Mutating a nanobody against a Rhodospirillales ABM domain-containing protein

The target is an ABM domain-containing protein from Rhodospirillales: MTIGGRLTIAALSLLALGGCTIATPFKGPGFDPKEGVTLEGPDRVVVAITRAVLQGDRSERSDFWTNVWRVEASLEARQGFIGYSLRRELFGAEAWTMTAWIDESSLDAFVSSSVHQTAIEQSLPALGQTGFARFEVERDDIPLSWDRAVEILEEDGRHYD

The starting binder is a nanobody, numbered sequentially along its chain: QVQLVETGGGLVQAGGSLRLSCAASGNTSSIAGMGWYRQAPGKQRELVAAITSNGSTKYADSVQGRFTISRDNAKNAVYLQMNSLTPEDTAVYFCNAISLEGLFSPGEYDYWGQGTQVTVSS

The predicted pose of the binder on its target:
């Protein structure tokens, strides 16, 4: 699935179409659909949400998605990583990421990592307005709904032109 | 791949109506939605109306109540009924289709027609 990020026909049936946005199912090595968060750790876990209004030409926007999947490929072995979901507008330029982490230090290690820094640098030509938020939720609330995540991002997030 | 062919553009008096049609052909089985964008000279392309495969619609504020998007799944076609046209609606209108196969990926997931001119005279 992850060579260039193309989804298979079977994976396409798992996408959630919510009006004119669409999201991938939440998944990752620290999450099981029946058991929830599987990593040992605190009762409250950390969610990070990013938003980007994509710009630039087709090649630059294609590079953005290449970097998303490069980062995703790096996450399976990363300490404290629970899982992720992606969301985008069907008829527009907005895209979002959600990641969940057992604690703040795990998220901080990822944010400072070379793979994350490189992905940001290579994606800059495709980034217009951006936003991000990080916050704690109860581990039983994972996976967080996208409606709730976007609400928090809009109310409490940091936004940049 | 997906090809899109627009028809129905032209010159119309203010207050008049036009109906745009767009037919998709080729590998159409994974189309998640289709829609119309427009671009006036010197301006950025903007969404006008879109409809998803499950029937959800979206309209630009400037056309709400005047334009109606509809679809014919058997023909893989969408239609834009444009009523109460004003000179501000003058633009090239582009059909757009979104494929689930390229979604969240660097590959092609969006397809565009060549555009059809709509000109609304006062």
């Amino acid at each position: 699935m992850t060579i260039g990020g193309r989804l298979t026909i079977a994976a396409l049936s798992l996408l959630a179409l919510g009006g004119c946005t669409i999201a991938t199912p939440f998944k990752g090595p620290g999450f099981d659909p029946k058991e929830g968060v599987t990593l040992e750790g605190p009762d409250r876990v950390v969610v990070a949400i990013t938003r980007a209004v994509l710009q630039g030409d087709r090649s630059e926007r294609s590079d953005f998605w290449t970097n998303v999947w490069r980062v995703e490929a790096s996450l399976e072995a990363r300490q404290g990583f629970i899982g992720y979901s992606l969301r985008r507008e069907l008829f527009g330029a907005e895209a979002w990421t959600m990641t969940a982490w057992i604690d703040e230090s795990s998220l901080d290690a990822f944010v400072s990592s070379s793979v994350h820094q490189t992905a940001i640098e290579q994606s800059l030509p495709a980034l217009g307005q951006t936003g991000f938020a990080r916050f704690e939720v109860e581990r039983d609330d994972i996976p967080l709904s996208w409606d709730r995540a976007v609400e928090i991002l809009e109310e409490d997030g940091r936004h940049y032109d | 791949q997906v090809q899109l062919v627009e028809t129905g553009g032209g010159l119309v008096q203010a207050g008049g109506s036009l109906r745009l049609s767009c037919a998709a052909s080729g590998n159409t089985s994974s189309i998640a939605g289709m829609g119309w964008y427009r671009q006036a000279p010197g301006k950025q392309r903007e969404l006008v109306a879109a409809i998803t495969s499950n029937g959800s619609t979206k309209y630009a504020d400037s056309v709400q109540g005047r334009f109606t998007i509809s679809r014919d799944n058997a023909k893989n076609a969408v239609y834009l009924q444009m009523n109460s046209l004003t000179p501000e609606d003058t633009a090239v209108y582009f059909c757009n289709a979104i494929s689930l196969e390229g979604l969240f990926s660097p590959g092609e997931y969006d397809y565009w027609g060549q555009g059809t001119q709509v000109t609304v005279s006062s």

All the structures and binding outcomes here are computed, not measured.

1. What S56T/D110E does, basically, is boost predicted binding. In the binder's CDR2, Thr56 rests against target Gly19 just as serine did. In CDR3, Asp110 had a salt bridge to target Arg58, whereas the longer Glu110 finds no steady partner. Meanwhile, binder Ser105 and Pro106 pick up packing against target Trp69. That may outweigh the lost bridge, though neither mutation can be credited separately. This design becomes the incumbent.

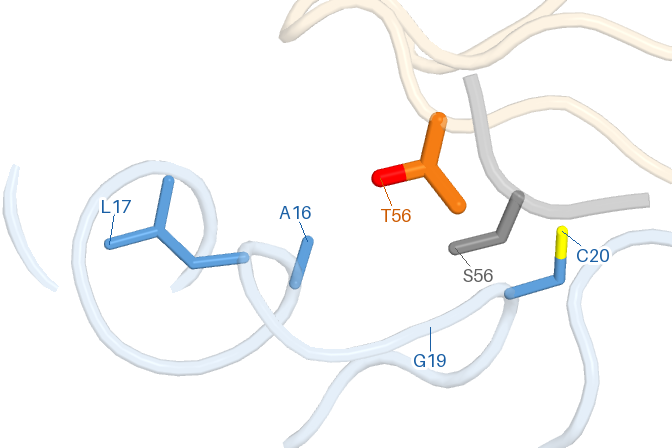
S56T beside target Leu17, Gly19 and Cys20, with the old side chain in gray, the new one in orange and target residues in blue. Here and below, any dashes link polar atoms that lie close in one sampled model; the text follows the consensus of the predictions, so the two can differ.

2. Taken as a whole, the G33N/G35L/F104Y design is expected to bind far less tightly than the incumbent. It has no reliable pose, so only the old contacts offer clues. Binder Phe104 sits among target Ile22, Thr24, Trp65, Leu86, Arg87 and Arg88, where an added hydroxyl may lack room or a partner. The two CDR1 glycines graze target Phe91, so side chains there could also crowd the interface.

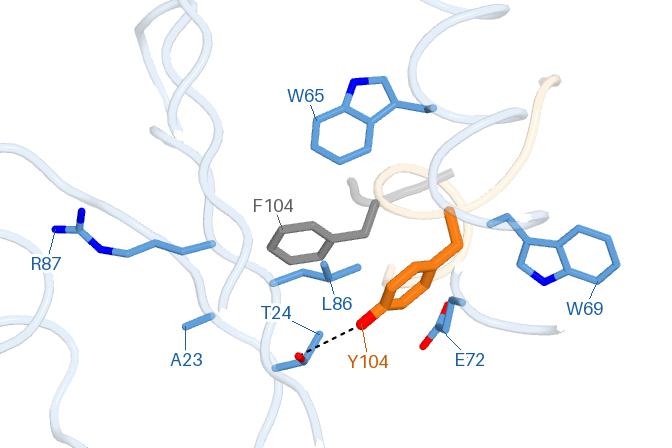
F104Y with target Thr24, Trp65, Trp69, Leu86 and Arg87.

3. For N54D/F104Y/S105P, predicted binding is much lower, and the complex cannot be modelled with confidence. In the incumbent, binder Asn54 lies against target Leu17 and binder Ser105 against target Trp69. Tyr104 is a suspect again, but proline at 105 also removes a backbone NH and restricts the loop right beside that well-packed ring.

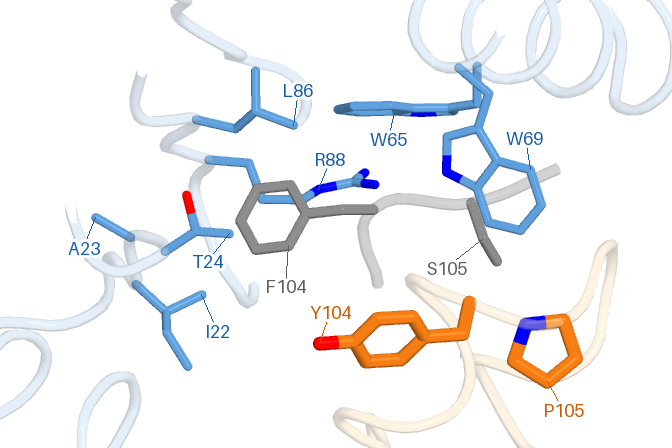
F104Y and S105P laid onto the earlier design's pose, with target Ile22, Trp65, Trp69 and Arg88.

4. For the G33F/G35E/L103F design, computed affinity declines sharply, and no trustworthy pose emerges. Binder Leu103 normally fits against target Ile22, Arg88 and Leu90 and makes a backbone hydrogen bond to that arginine. A rigid phenyl ring may not suit the same space. Equally, the CDR1 mutations put bulk and a negative charge near the target's hydrophobic Phe91.

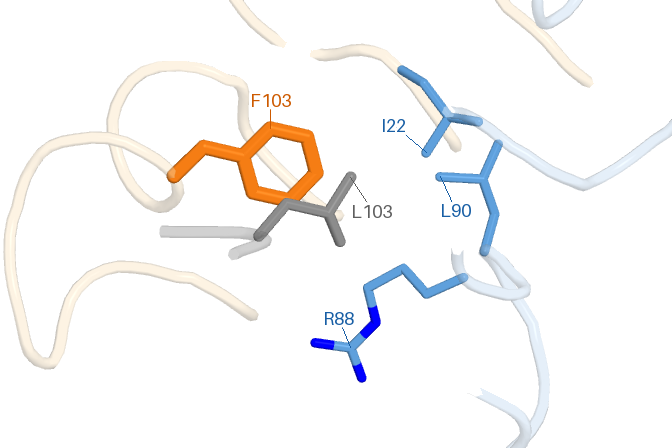
L103F laid onto the earlier design's pose, with target Ile22, Arg88 and Leu90.

5. The modelled complex between the target and the S29P/I31V/S105F design is less tight than the incumbent's. Binder positions 29 and 31, in CDR1, make no lasting contact before or after. Phe105 keeps serine's contact with target Trp69 and also reaches target Gly5, Arg6 and Leu7. However, binder Pro106 loses its packing on Trp69, and its backbone hydrogen bond to target Ser62 passes to binder Gly107. The large ring may be gaining contacts at the expense of the loop's fit.

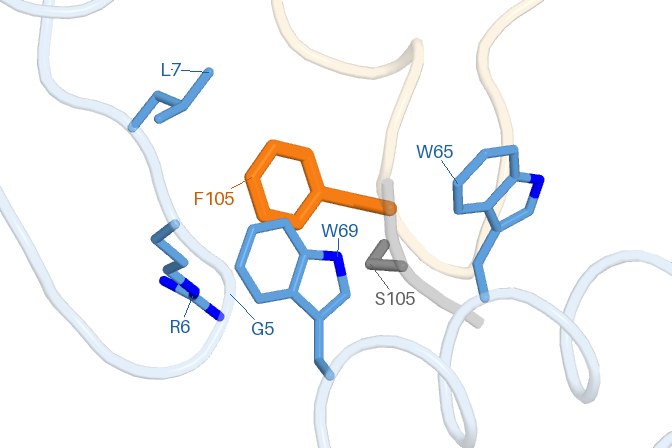
S105F with target Gly5, Arg6, Leu7, Trp65 and Trp69.

6. In silico, S29T/T56I/P106F should greatly lower affinity. The new contacts are unknown because the binder cannot be placed reliably. Its Pro106 had nestled against Trp65, Thr66 and Trp69 on a target helix, and phenylalanine both adds bulk and releases proline's backbone constraint. That seems a likelier cause than the mutations at noncontacting position 29 or at position 56, next to target Gly19, but the effects cannot be separated.

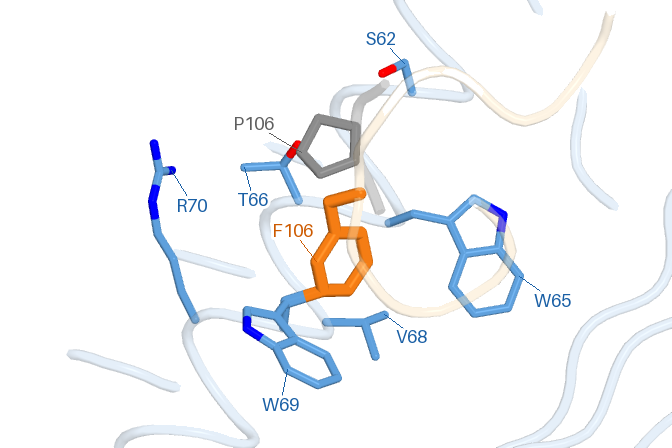
P106F with target Ser62, Trp65, Thr66 and Trp69.

7. What N27Q/S29D/L103W does is cut predicted binding severely, leaving no dependable pose. Binder Asn27 and Ser29 had no steady hold on the target, so suspicion falls on Trp103. Both aromatic replacements for Leu103 have now appeared in much weaker designs, which suggests that the space by target Ile22, Arg88 and Leu90 prefers a smaller aliphatic side chain.

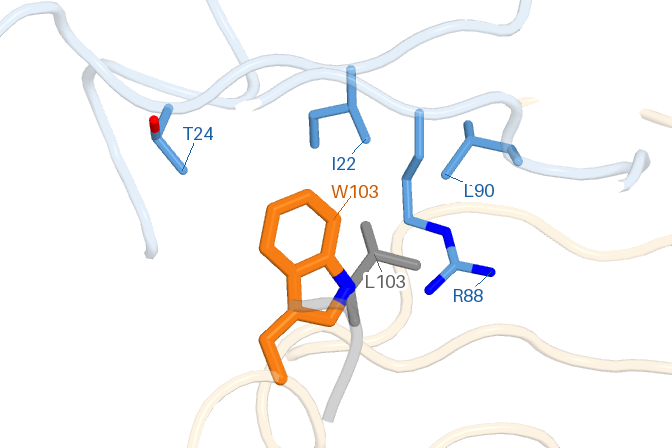
L103W laid onto the earlier design's pose, with target Ile22, Thr24, Arg88 and Leu90.

8. Taken together, the mutations I98Y/Y109E are predicted to leave binding far weaker than the incumbent's, and the pose is unresolved. Binder Ile98 had covered target Leu90 and Phe91, while binder Tyr109 both leaned on and hydrogen-bonded to target Arg88. Glutamate could in principle pair with that arginine, but it gives up the ring's packing surface. Tyrosine at 98 may also be a poor shape for the hydrophobic patch.

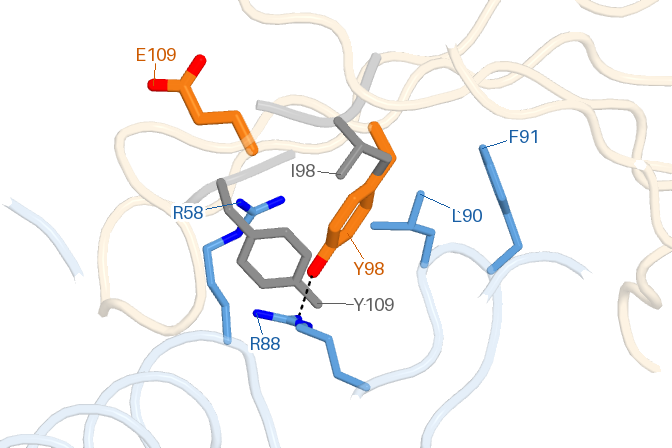
I98Y and Y109E with target Arg58, Arg88, Leu90 and Phe91.

9. For I98K/P106V/E108R, computed binding is far lower. There is no convincing model of the complex, but each mutation has a plausible cost. Lys98 brings a charge to target Leu90 and Phe91, and Val106 removes the proline that fitted against the target helix. Arg108 replaces a glutamate that was salt-bridged to target Arg58, potentially turning attraction into repulsion.

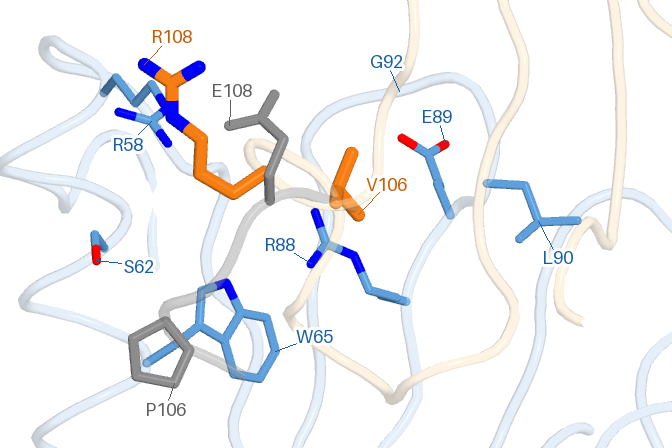
P106V and E108R laid onto the earlier design's pose, with target Arg58, Ser62, Trp65 and Arg88.

10. For the T56S/L100T/S105G design, predicted affinity improves. Binder position 56 returns to serine and still meets target Gly19. Thr100 contacts target Leu15, where leucine had contacted target Leu12, and Gly105 only brushes the helix that carries target Trp69. Binder Lys58 trades packing on target Cys20 for a hydrogen bond to the backbone of target Phe91, while binder Phe104 and Pro106 lose their backbone hydrogen bonds to target Trp69 and Ser62. Glycine may let the loop relax, but this mixed set of changes does not clearly explain the gain. The design becomes the incumbent, carrying L100T/S105G/D110E relative to the start.

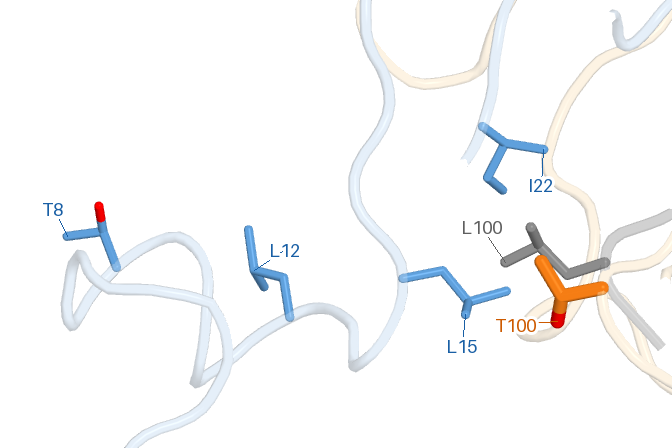
L100T with target Thr8, Leu12, Leu15 and Ile22.

11. The complex between the target and the N54D/S56N/E110D design is predicted to be about as tight as the incumbent's. Binder Asp54 settles against target Leu17, whereas Asn54 only skimmed target Gly19, and Asn56 keeps serine's contact with that glycine. Asp110 makes a salt bridge and a backbone hydrogen bond to target Arg58, which Glu110 hardly reached. The added contacts bring no net benefit, perhaps because charged groups must shed water to make them. The incumbent stays.

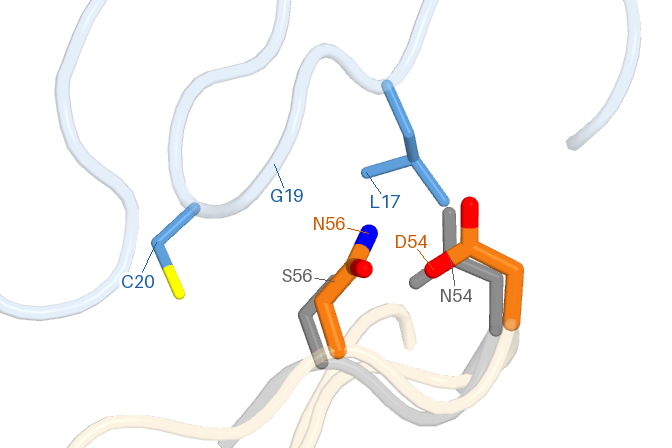
S56N and N54D with target Leu17, Gly19 and Cys20.

12. In silico, S56T/T100E/F104V should lower affinity by a wide margin. The pose shifts, and binder Val104 touches target Leu15 instead of filling phenylalanine's site. Glu100 lies against the target's hydrophobic Leu15 and Ile22, poor company for a carboxylate, and Thr56 loses hold of target Gly19. Binder Leu103 and Tyr109 gain packing on target Trp65, but both lose hydrogen bonds to target Arg88, and binder Lys58 loses its bond to target Phe91. The pattern suggests that CDR3 has lost an anchor.

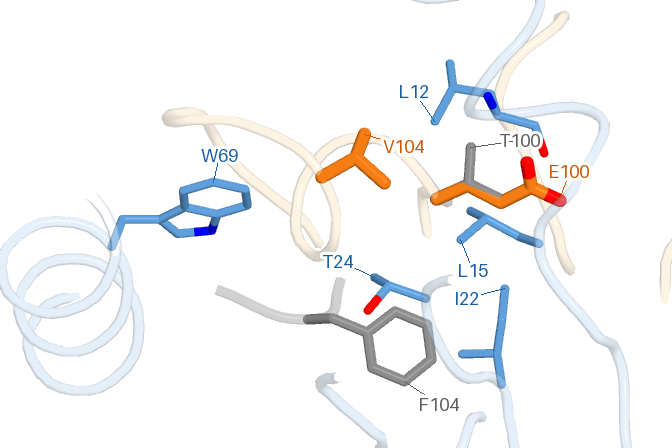
F104V and T100E with target Leu15, Ile22 and Trp69, the old binder laid onto the new pose.

13. What A32I/N54D/I98L does is strengthen predicted binding. In CDR1, Ile32 offers target Leu90 a larger hydrophobic surface than alanine did, and Leu98 keeps isoleucine's contacts with target Leu90 and Phe91 using a different branching pattern. Asp54 again meets target Leu17. The pose shifts, giving binder Glu110 a salt bridge to target Arg61 and costing binder Tyr109 its hydrogen bond to target Arg88. A snugger fit around Leu90 is a reasonable guess, though no mutation is isolated. All three carry forward in the new incumbent.

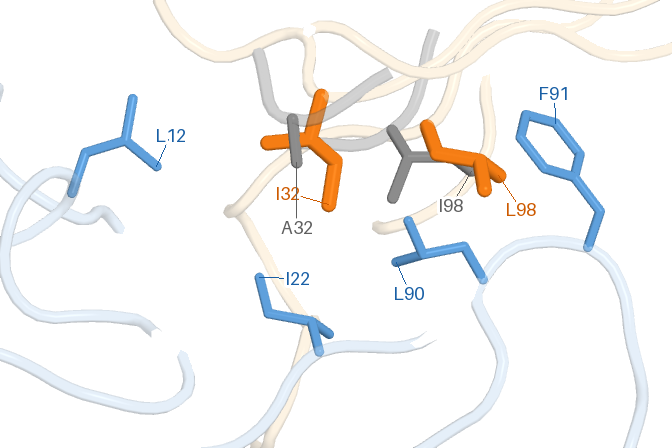
I98L and A32I with target Leu12, Ile22, Leu90 and Phe91.

14. Taken as a whole, the L98V/G102Y/G105P design is expected to bind much less tightly than the incumbent. The shorter Val98 still reaches target Phe91 but no longer Leu90. Where the glycines made only glancing contact, Tyr102 packs against and hydrogen-bonds to target Arg6, and Pro105 meets target Trp65. Binder Phe104 also gains target Trp69, but binder Thr100, Leu103 and Pro106 lose their packing on target Leu7, Arg88 and Trp69, respectively. Both thinner hydrophobic coverage and a less adaptable loop could contribute.

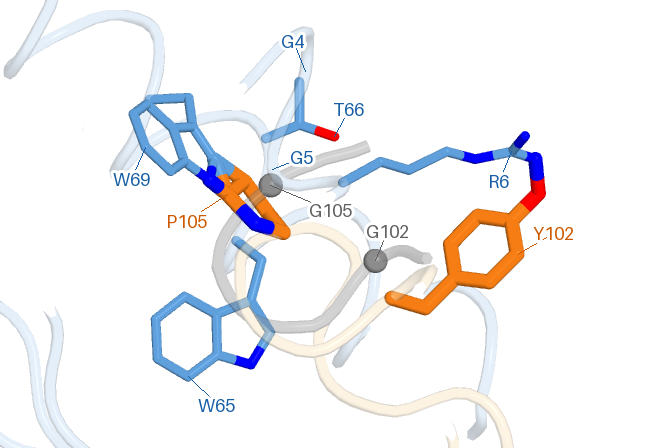
G105P and G102Y with target Arg6, Trp65, Thr66 and Trp69.

15. For L98H/F104L, modelled binding is much lower, with no credible pose to inspect. Histidine brings a polar ring to the binder position that covers target Leu90 and Phe91. Leucine at 104 remains hydrophobic, but it probably cannot reproduce phenylalanine's broad, flat fit in a site that now also includes target Ile3.

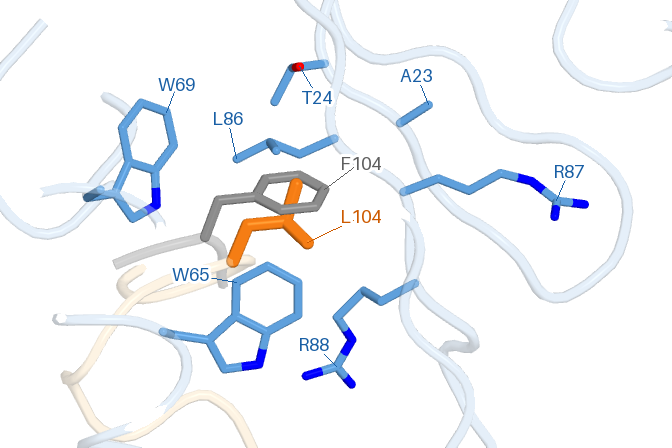
F104L with target Thr24, Trp65, Leu86, Arg87 and Arg88.

16. For the N27L/F104I design, predicted affinity declines steeply. Binder position 27 has no steady target contact with either side chain. Ile104 loses phenylalanine's extensive packing and merely grazes target Leu15 and Trp69. Binder Thr100 also lets go of target Leu7, and the salt bridge from binder Glu110 to target Arg61 disappears. With the accompanying mutation out of contact, this is strong circumstantial evidence that the phenyl ring matters.

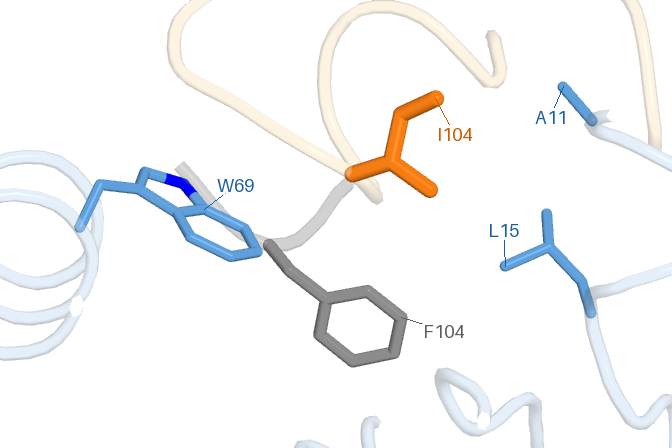
F104I with target Ala11, Leu15 and Trp69, the old binder laid onto the new pose.

17. In silico, I51V/N96R should lower affinity drastically. Both binder positions only skim target Phe91 before and after, with Arg96 also brushing target Leu90. The binder's framework Leu47 loses its packing on Phe91, although binder Thr52 gains contact there and binder Glu110 gains a salt bridge to target Arg58. These small exchanges do not account for so large a drop. One possibility is that a bulky cation is costly beside the hydrophobic patch.

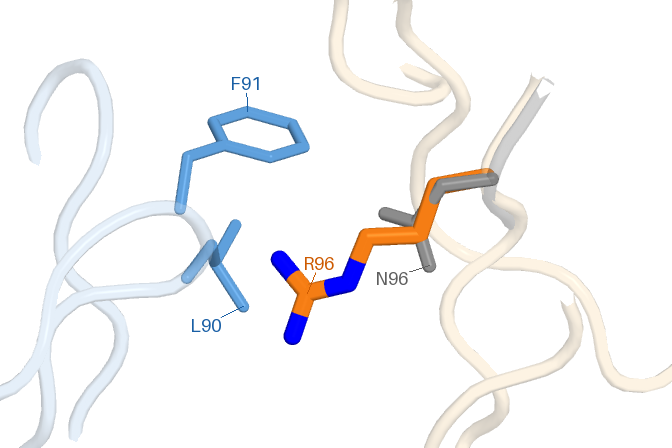
N96R with target Leu90 and Phe91.

The best overall is design 13, which carries A32I/N54D/I98L/L100T/S105G/D110E. Its interface is modelled with confidence, and it is predicted to bind far better than the starting nanobody.

Its sequence is: QVQLVETGGGLVQAGGSLRLSCAASGNTSSIIGMGWYRQAPGKQRELVAAITSDGSTKYADSVQGRFTISRDNAKNAVYLQMNSLTPEDTAVYFCNALSTEGLFGPGEYEYWGQGTQVTVSS

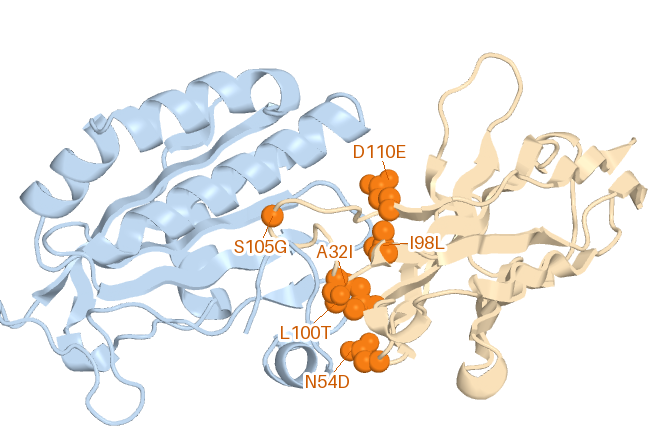
The whole final complex, with the target in pale blue, the binder in pale orange and the side chains that differ from the start as orange spheres.

So what does this target want? Mutations always came in groups, so the preferences at individual positions are inferences. Most consistently, the predictions favor a CDR3 with Phe104 lodged between the target's helical Trp65 and its strand residues Ile22 and Leu86 to Arg88. Around that ring, they favor an aliphatic Leu103, small flexible residues at 102 and 105, and Pro106 against target Trp69.

At target Leu90 and Phe91, the predictions favor aliphatic cover from binder Ile32, Leu47, Ala50 and Leu98. The target's Arg6, Arg58 and Arg61 are met by acidic binder residues, Glu101, Glu108 and Glu110 respectively, while the ring of binder Tyr109 lies against target Arg88. The neutral Thr100 sits by target Leu7 and Leu12, and binder positions 54 and 56 appear to accept various small polar side chains.

The predictions disfavor designs that replace Phe104, even with tyrosine or leucine, or that put aromatics at 103, bulk or proline at 105, or side chains at 33 and 35. The same goes for replacing Pro106 or Tyr109, reversing the charge at 108, and placing charges at 96, 98 or 100, next to the target's hydrophobic surfaces.